The starting design is a helical minibinder of 93 residues, modelled against a DUF3168 domain-containing protein from Atopobiaceae. All structures and effects on binding described here are computed predictions, and none comes from an experiment.

Target sequence: MNYDVLSELTKYISQKLNVPASTRVPAREPKEFITLTRTGGSATIGWDTANLAVQAWSATDAAAYKLALAVRLLLLECWQELDKVIKVEVQSIYDFPDPDSKKYRYQLDVYVTTRL

Starting binder sequence: SLPEDMVREAARDTGVSEEEIRRLAREVADEVAGSPAEAEELYPYVLVEAADVLFKQKRRYGEVGSPADQRRFYGELRAFARLVRDRIREAHQ

The predicted pose of the binder on its target:
């Protein structure tokens, strides 16, 4: 059974930052929240690399950016607490407005490699 | 590549040389493999695991033991190597 990196990272981020995190936008959106989706990846017999879109949502642009920076720091500095995670790369962080939402959103493009 | 990147990063963080990390991984791959060809196929996976264990020990505890002090982790490395070896063999069937 492959390691469910999306589920494990979602739980980890939520617990560490005390902010709701999910793999879909909740029907009742909190003031602040984080979403994670898998956008691609590759695998070998011994490891898997997931390409993830991590989005930080908040009521103001400044708050969304600050949340995105907190996620970025957590992923870069603390990923070692996740036993199956062996490498994390944060490729970018950028403003990613959702035209259908009244909330502001920033996106992190993240590669996460896990071992079997 | 992932193995090369991880070895470089682990050596930088831990002070264990890249050469020593590769030697440990080669030793375990050779021990676990049933042939030189299998050892070569297995080696990059064992190398990734060895680098990861050393890196995480440094990050979690602030230090790593010498290779001699780390004999206990050989068991873990062998167990991982056998797991990957078995998957490689199954894939060749």
């Amino acid at each position: 059974m492959n390691y469910d990196v999306l589920s494990e990272l979602t739980k980890y981020i939520s617990q560490k930052l005390n902010v709701p995190a999910s793999t879909r936008v909740p029907a009742r959106e909190p003031k602040e929240f984080i979403t994670l989706t898998r956008t691609g990846g590759s695998a070998t017999i011994g490891w898997d690399t997931a390409n993830l879109a991590v989005q930080a949502w908040s009521a103001t642009d400044a708050a969304a950016y600050k949340l995105a920076l907190a996620v970025r720091l957590l992923l870069l500095e603390c990923w070692q607490e996740l036993d199956k995670v062996i490498k994390v790369e944060v490729q970018s962080i950028y403003d990613f407005p959702d035209p259908d939402s009244k909330k502001y959103r920033y996106q992190l493009d993240v590669y996460v490699t896990t071992r079997l | 590549s992932l193995p090369e990147d991880m070895v470089r990063e682990a050596a930088r963080d831990t002070g264990v040389s890249e050469e020593e990390i590769r030697r440990l991984a080669r030793e375990v791959a050779d021990e676990v493999a049933g042939s030189p060809a299998e050892a070569e196929e297995l080696y990059p996976y064992v190398l990734v695991e060895a680098a990861d264990v050393l890196f995480k020990q440094k990050r979690r505890y602030g230090e790593v033991g010498s290779p001699a002090d780390q004999r206990r982790f050989y068991g873990e490395l062998r167990a991982f190597a056998r797991l990957v070896r078995d998957r490689i063999r199954e894939a060749h069937q």

The binder meets the target with helices 1, 3 and 4. Its Leu2, Pro3, Tyr45 and Val48 gather around Trp47, on a target strand, while its Met6 and Asp52 rest against target Ile86. Further along helix 3, binder Phe55, Lys56, Arg59 and Arg60 face the target helix bearing Trp79 and Gln80 and the loop that follows. On helix 4, binder Arg87 and Ile88 lie against target Ile45.

Each variant is made from the best design so far, called the template, and is compared with it.

## Variant 1: R87L

R87L, in helix 4, ranks far worse than the starting design. Binder Arg87 lies against two target loop residues, Ile45 and Leu116, and with leucine there the binder has no reliable predicted placement. Leucine might seem a natural partner for these nonpolar residues, but arginine also offers a hydrocarbon stretch, with a charged tip that can remain in water. Its longer reach may be what the site needs.

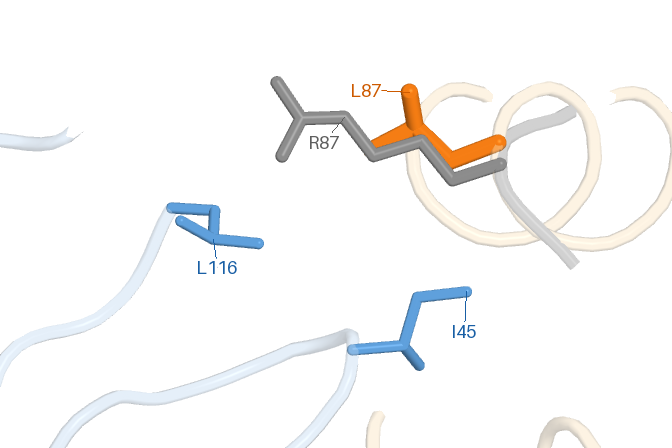
R87L overlaid on the template's pose near target Ile45 and Leu116, with the old side chain in gray, the new one in orange and target residues in blue. Throughout, dashed lines are the polar contacts of just the one model drawn; the text counts only contacts that most of the models share.

## Variant 2: L2Q

L2Q is predicted to be severely damaging. At the start of helix 1, binder Leu2 nestles against Trp47, Lys87 and Thr113 on the target's strands. The glutamine variant gives no dependable model of the complex. A likely reason is that a polar amide is costly to remove from water and replaces a branched hydrocarbon that fits this surface.

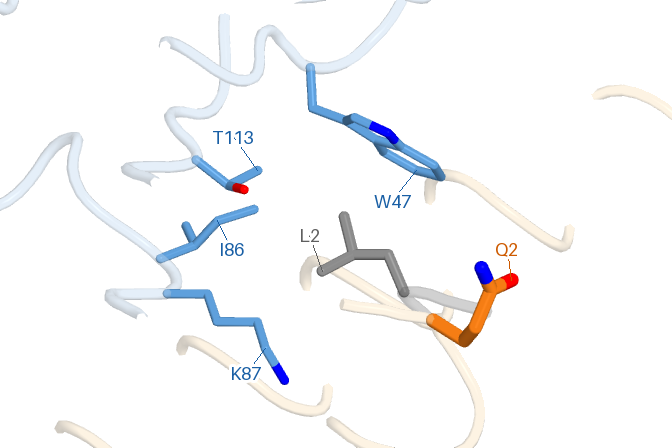
L2Q superimposed on the template's pose, beside target Trp47, Ile86, Lys87 and Thr113.

## Variant 3: Y45L/D52E

The helix 3 pair Y45L/D52E ranks much worse. In the template, binder Tyr45 lies across target Ile45, Gly46 and Trp47, and binder Asp52 touches target Ile86. The variant exchanges a broad ring for a smaller side chain and lengthens the acid by one carbon. Its position on the target becomes uncertain, and either mutation, or both, could be responsible.

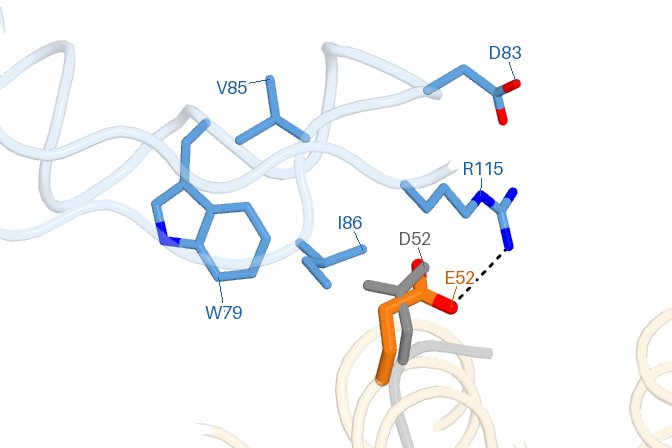
D52E with target Trp79, Asp83, Val85, Ile86 and Arg115.

## Variant 4: K56N

With K56N, the design ranks far below the template. Binder Lys56 leans on target Gln80 and forms hydrogen bonds to the backbone of target Asp83 and Val85. Lysine suits such a loop because its flexible chain can deliver an ammonium group to exposed carbonyl oxygens. Asparagine also donates hydrogen bonds but is probably too short, and no convincing complex emerges.

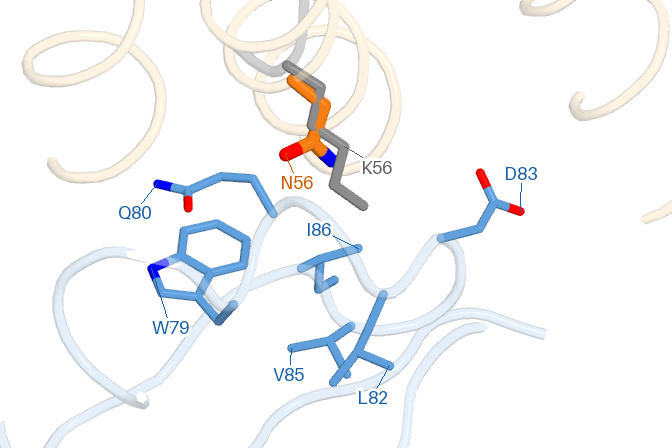
K56N placed on the template's pose, with target Trp79, Gln80, Leu82, Asp83, Val85 and Ile86.

## Variant 5: Y45I/K56F

Combining Y45I/K56F is predicted to be highly damaging. Isoleucine removes the binder's flat ring from target Ile45, Gly46 and Trp47, while the phenylalanine side chain cannot make lysine's hydrogen bonds to the target loop. The binder is no longer placed with confidence. Both losses are plausible causes, and this variant cannot separate them.

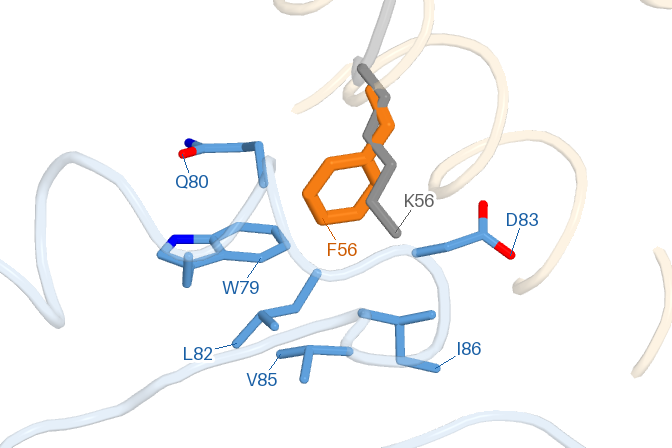
K56F overlaid on the template's pose, among target Trp79, Gln80, Leu82, Asp83, Val85 and Ile86.

## Variant 6: D5N

D5N ranks worse, though the drop is less severe than the preceding ones. Binder Asp5, in helix 1, forms a salt bridge with target Lys87. Asparagine keeps nearly the same shape without the charge, and the modelled arrangement becomes unreliable. This suggests that the charge helps position helix 1 in this template.

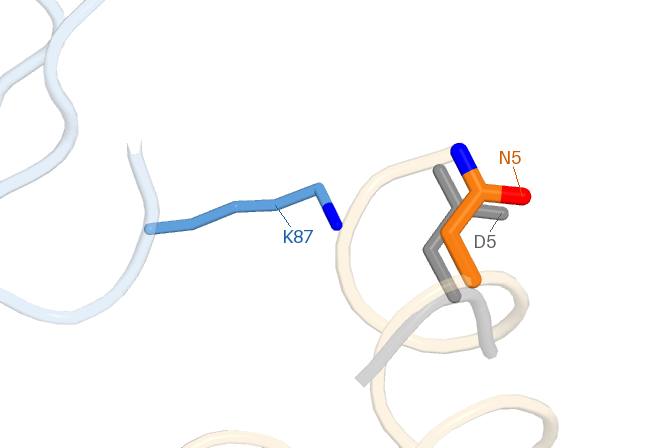
D5N beside target Lys87.

## Variant 7: K56A

Trimming the side chain with K56A ranks far worse. Alanine has neither the chain that touches target Gln80 nor the amino group that bonds to the backbone of target Asp83 and Val85, and the prediction settles on no trustworthy placement. Since alanine is unlikely to crowd anything, the result points to the loss of lysine's own interactions.

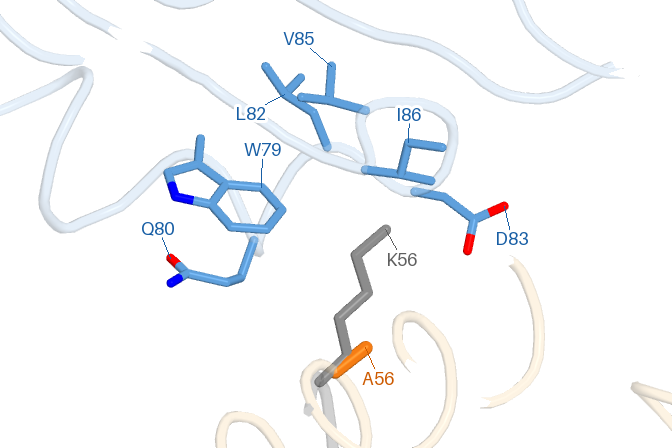
K56A set on the template's pose, near target Trp79, Gln80, Leu82, Asp83, Val85 and Ile86.

## Variant 8: P3A/R60A/R87L

The triple mutation P3A/R60A/R87L is predicted to be very damaging. It disturbs binder Pro3 against target Trp47, the hydrogen bond from binder Arg60 to the backbone of target Gln80, and binder Arg87 against target Ile45 and Leu116. The resulting complex is too uncertain to interpret. R87L already ranks far worse alone, so little can be learned about the two alanines.

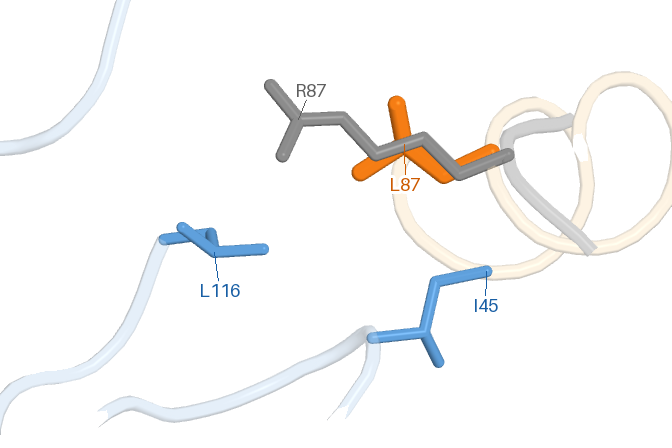
R87L from this variant, superimposed on the template's pose with target Ile45 and Leu116.

## Variant 9: V48K

V48K ranks much worse than the template. Binder Val48, on helix 3, is part of the nonpolar cluster around target Trp47. With lysine there, the binder finds no well-defined position. A long, charged side chain probably fits poorly where a compact hydrocarbon meets the indole ring.

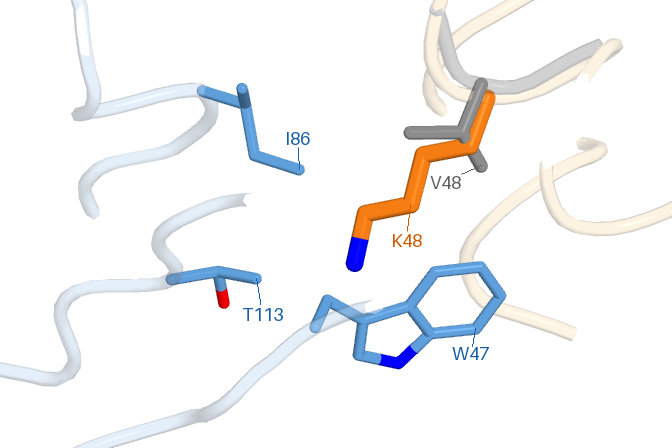
V48K overlaid on the template's pose, with target Trp47, Ile86 and Thr113.

## Variant 10: L2A

For L2A, the predicted effect is strongly damaging. Alanine remains nonpolar but lacks most of the side chain that meets target Trp47, Lys87 and Thr113, and the binder's placement is again doubtful. Read alongside L2Q, this suggests that the position needs sufficient bulk as well as nonpolar character.

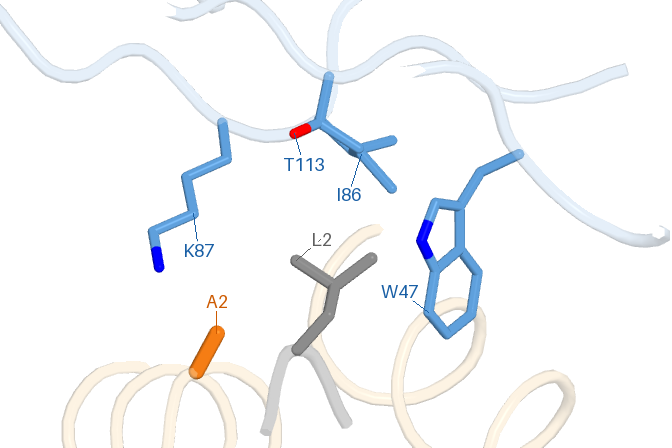
L2A with target Trp47, Ile86, Lys87 and Thr113.

## Variant 11: F80Y

F80Y ranks better and becomes the template. Binder Phe80, in helix 4, only grazes target Arg115 and Leu116. Tyr80 packs against both and forms a hydrogen bond to the backbone of target Gly46. The only chemical addition is a hydroxyl, which plausibly anchors the ring against its neighbours. Binder Arg60 loses its hydrogen bond to the backbone of target Gln80, so that bond appears dispensable here.

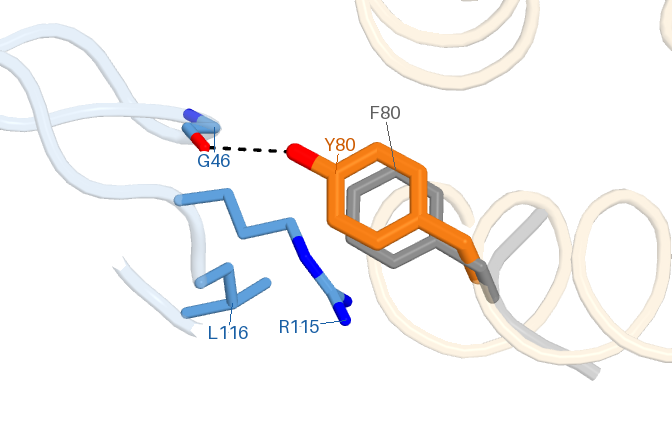
F80Y with target Gly46, Arg115 and Leu116.

## Variant 12: L2Y

On the template carrying Tyr80, L2Y ranks far worse. Leucine's fit against the strand surface around target Trp47 gives way to a complex that cannot be modelled reliably. Tyrosine may be too large or too rigid for the space. With polar, smaller and aromatic replacements all faring poorly, the site seems to select for leucine's size and shape.

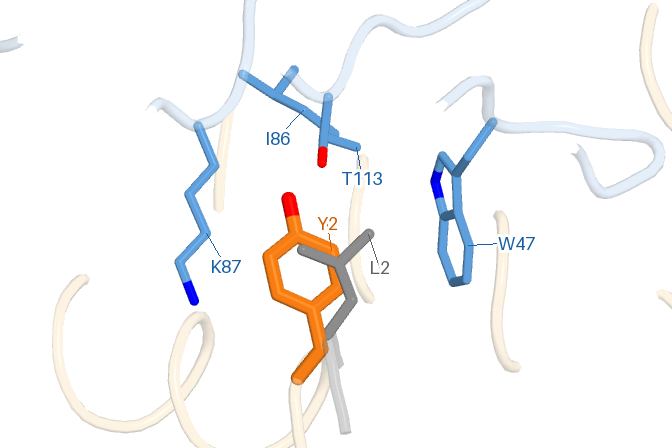
L2Y beside target Trp47, Ile86, Lys87 and Thr113.

## Variant 13: E49L/Q70R

E49L/Q70R is predicted to be advantageous, and both mutations are carried forward. Binder Glu49 packs against target Arg115 and forms a salt bridge with it. Leu49 gives up the bridge but keeps the packing, perhaps using the arginine's hydrocarbon portion. Exposed salt bridges often contribute little, because water already solvates both partners well.

Binder position 70, in helix 4, makes no consistent target contact as either glutamine or arginine. It could still act through charge or helix stability, so the gain belongs to the pair.

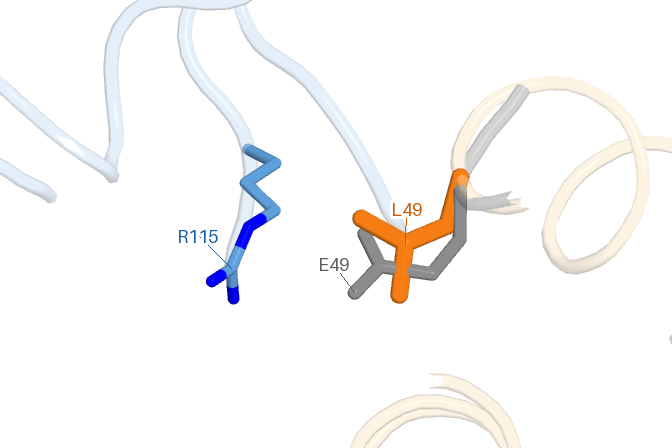
E49L next to target Arg115.

## Variant 14: K56L

K56L ranks far below the updated template. Here binder Lys56 bonds to the backbone of target Trp79 and Val85 and lies against target Trp79 and Asp83. Leu56 merely brushes Trp79, and binder Tyr80 also loses its contact with target Leu116. Hydrocarbon alone seems unable to stand in for lysine, and the disturbance appears to spread to helix 4.

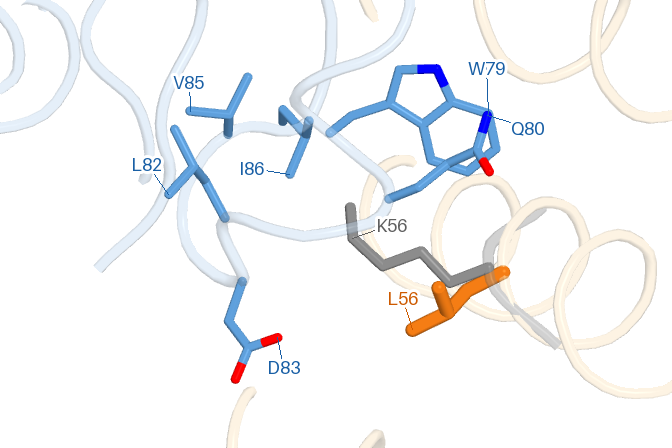
K56L with target Trp79, Gln80, Leu82, Asp83, Val85 and Ile86.

## Variant 15: F55K/E63S/R71E

Together, F55K/E63S/R71E rank better, and all three join the template. Binder Lys55 rests against target Trp79, as Phe55 does before the change; lysine can suit an indole ring through its hydrocarbon chain or its positive charge. Binder positions 63, in a loop, and 71, in helix 4, have no lasting target contact before or after.

Elsewhere, binder Asp5 comes close to the like-charged target Glu89, and binder Tyr80 stops packing against target Arg115. These contacts do not explain the gain, and no single mutation can be credited.

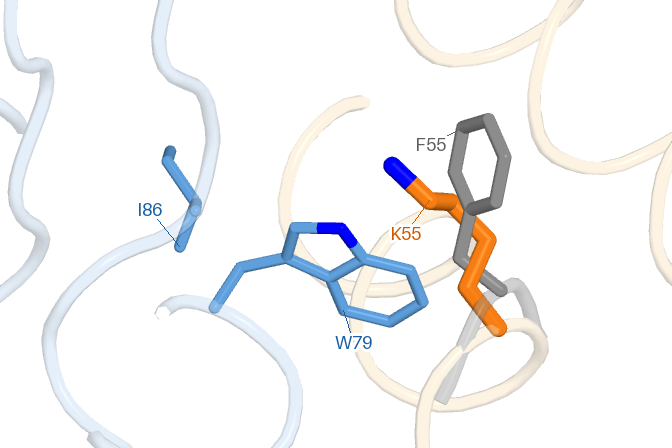
F55K with target Trp79 and Ile86.

## Variant 16: L49Q

L49Q is predicted to be damaging. Binder Leu49 sits against target Arg115, whereas Gln49 hardly reaches it. Binder Tyr80 regains its contact with that arginine, but this does not make up the difference. The single mutation supports keeping leucine and, consistent with E49L/Q70R, suggests that nonpolar packing serves this position better than a polar group.

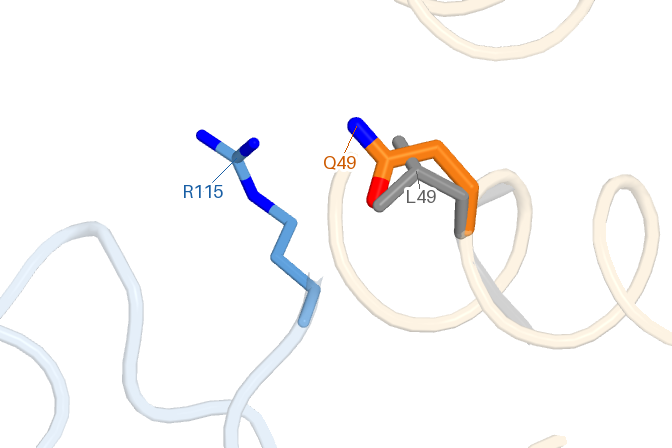
L49Q beside target Arg115.

## Variant 17: K56Q

The K56Q variant ranks much worse. In this template, binder Lys56 contacts target Trp79 and Asp83 and bonds to the backbone of target Asp83 and Val85. Gln56 still touches Trp79 and bonds to its backbone, but loses the links to the loop. A hydrogen bond nearby is apparently not enough: lysine's reach, its charge or both seem to matter.

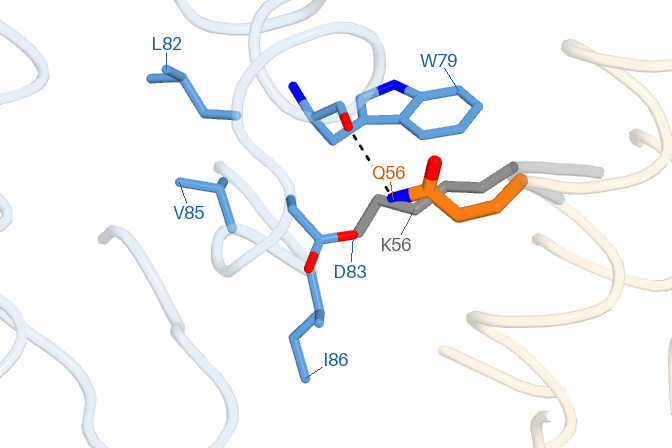
K56Q with target Trp79, Leu82, Asp83, Val85 and Ile86.

## Variant 18: P3M/Y45F/K56I

P3M/Y45F/K56I is predicted to be severely damaging, and the template stands. Methionine replaces the binder proline against target Trp47. Phenylalanine removes the hydroxyl from the binder ring spanning target Thr44 to Trp47, and isoleucine cannot reproduce lysine's bonds to target Asp83 and Val85. No credible placement results. The other substitutions of binder Lys56 make K56I a likely contributor, while the effects of P3M and Y45F remain unknown.

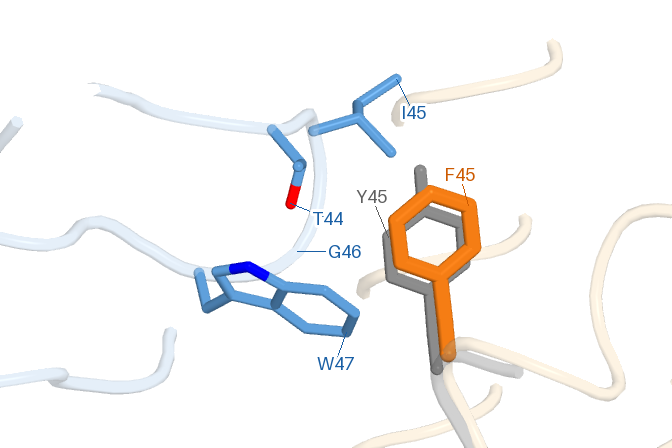
Y45F overlaid on the template's pose, with target Thr44, Ile45, Gly46 and Trp47.

## The final design and what the target favors

The best design is variant 15, which carries E49L/F55K/E63S/Q70R/R71E/F80Y. It ranks far better than the starting design, and its interface is predicted with confidence.

Final binder sequence: SLPEDMVREAARDTGVSEEEIRRLAREVADEVAGSPAEAEELYPYVLVLAADVLKKQKRRYGSVGSPADRERFYGELRAYARLVRDRIREAHQ

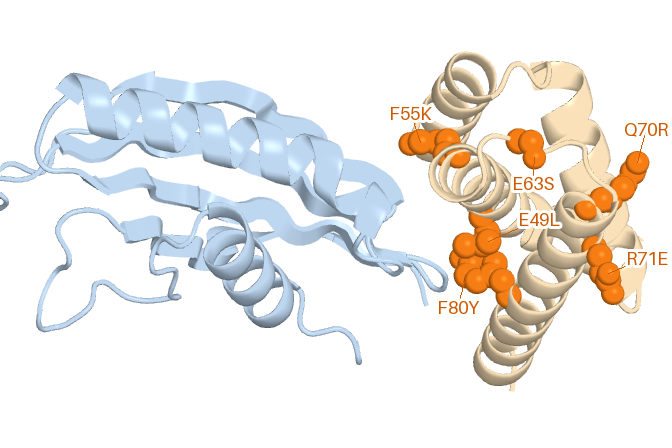
The whole final complex, with the target in pale blue, the binder in pale orange and side chains that differ from the start as orange spheres.

The predictions favor a close nonpolar fit around target Trp47. Binder position 2 does best with leucine, ahead of glutamine, alanine and tyrosine, and position 48 with compact valine over charged lysine. Binder Pro3 and Tyr45 complete this cluster, and binder Asp52 meets target Ile86. Keeping these three is prudent, although they are changed only in combinations.

The predictions also favor side chains that reach the target's backbone. Binder Lys56 bonds to the loop at target Asp83 and Val85, and every variant replacing it, whether with a polar or a nonpolar residue, ranks far worse. At binder position 80, tyrosine is preferred to phenylalanine, probably for its hydrogen bond to target Gly46.

Around these anchors, the favored binder residues are Leu49 against target Arg115 and Arg87 against target Ile45 and Leu116. Lys55 is accommodated beside target Trp79, though its own contribution is not isolated. Binder Asp5 is preferred to asparagine in the starting design, but in the final complex binder Glu9 supplies the salt bridge to target Lys87. The changes to avoid most, according to these predictions, are resizing Leu2 or making it polar, putting lysine at position 48, exchanging Arg87 for leucine and giving up Lys56.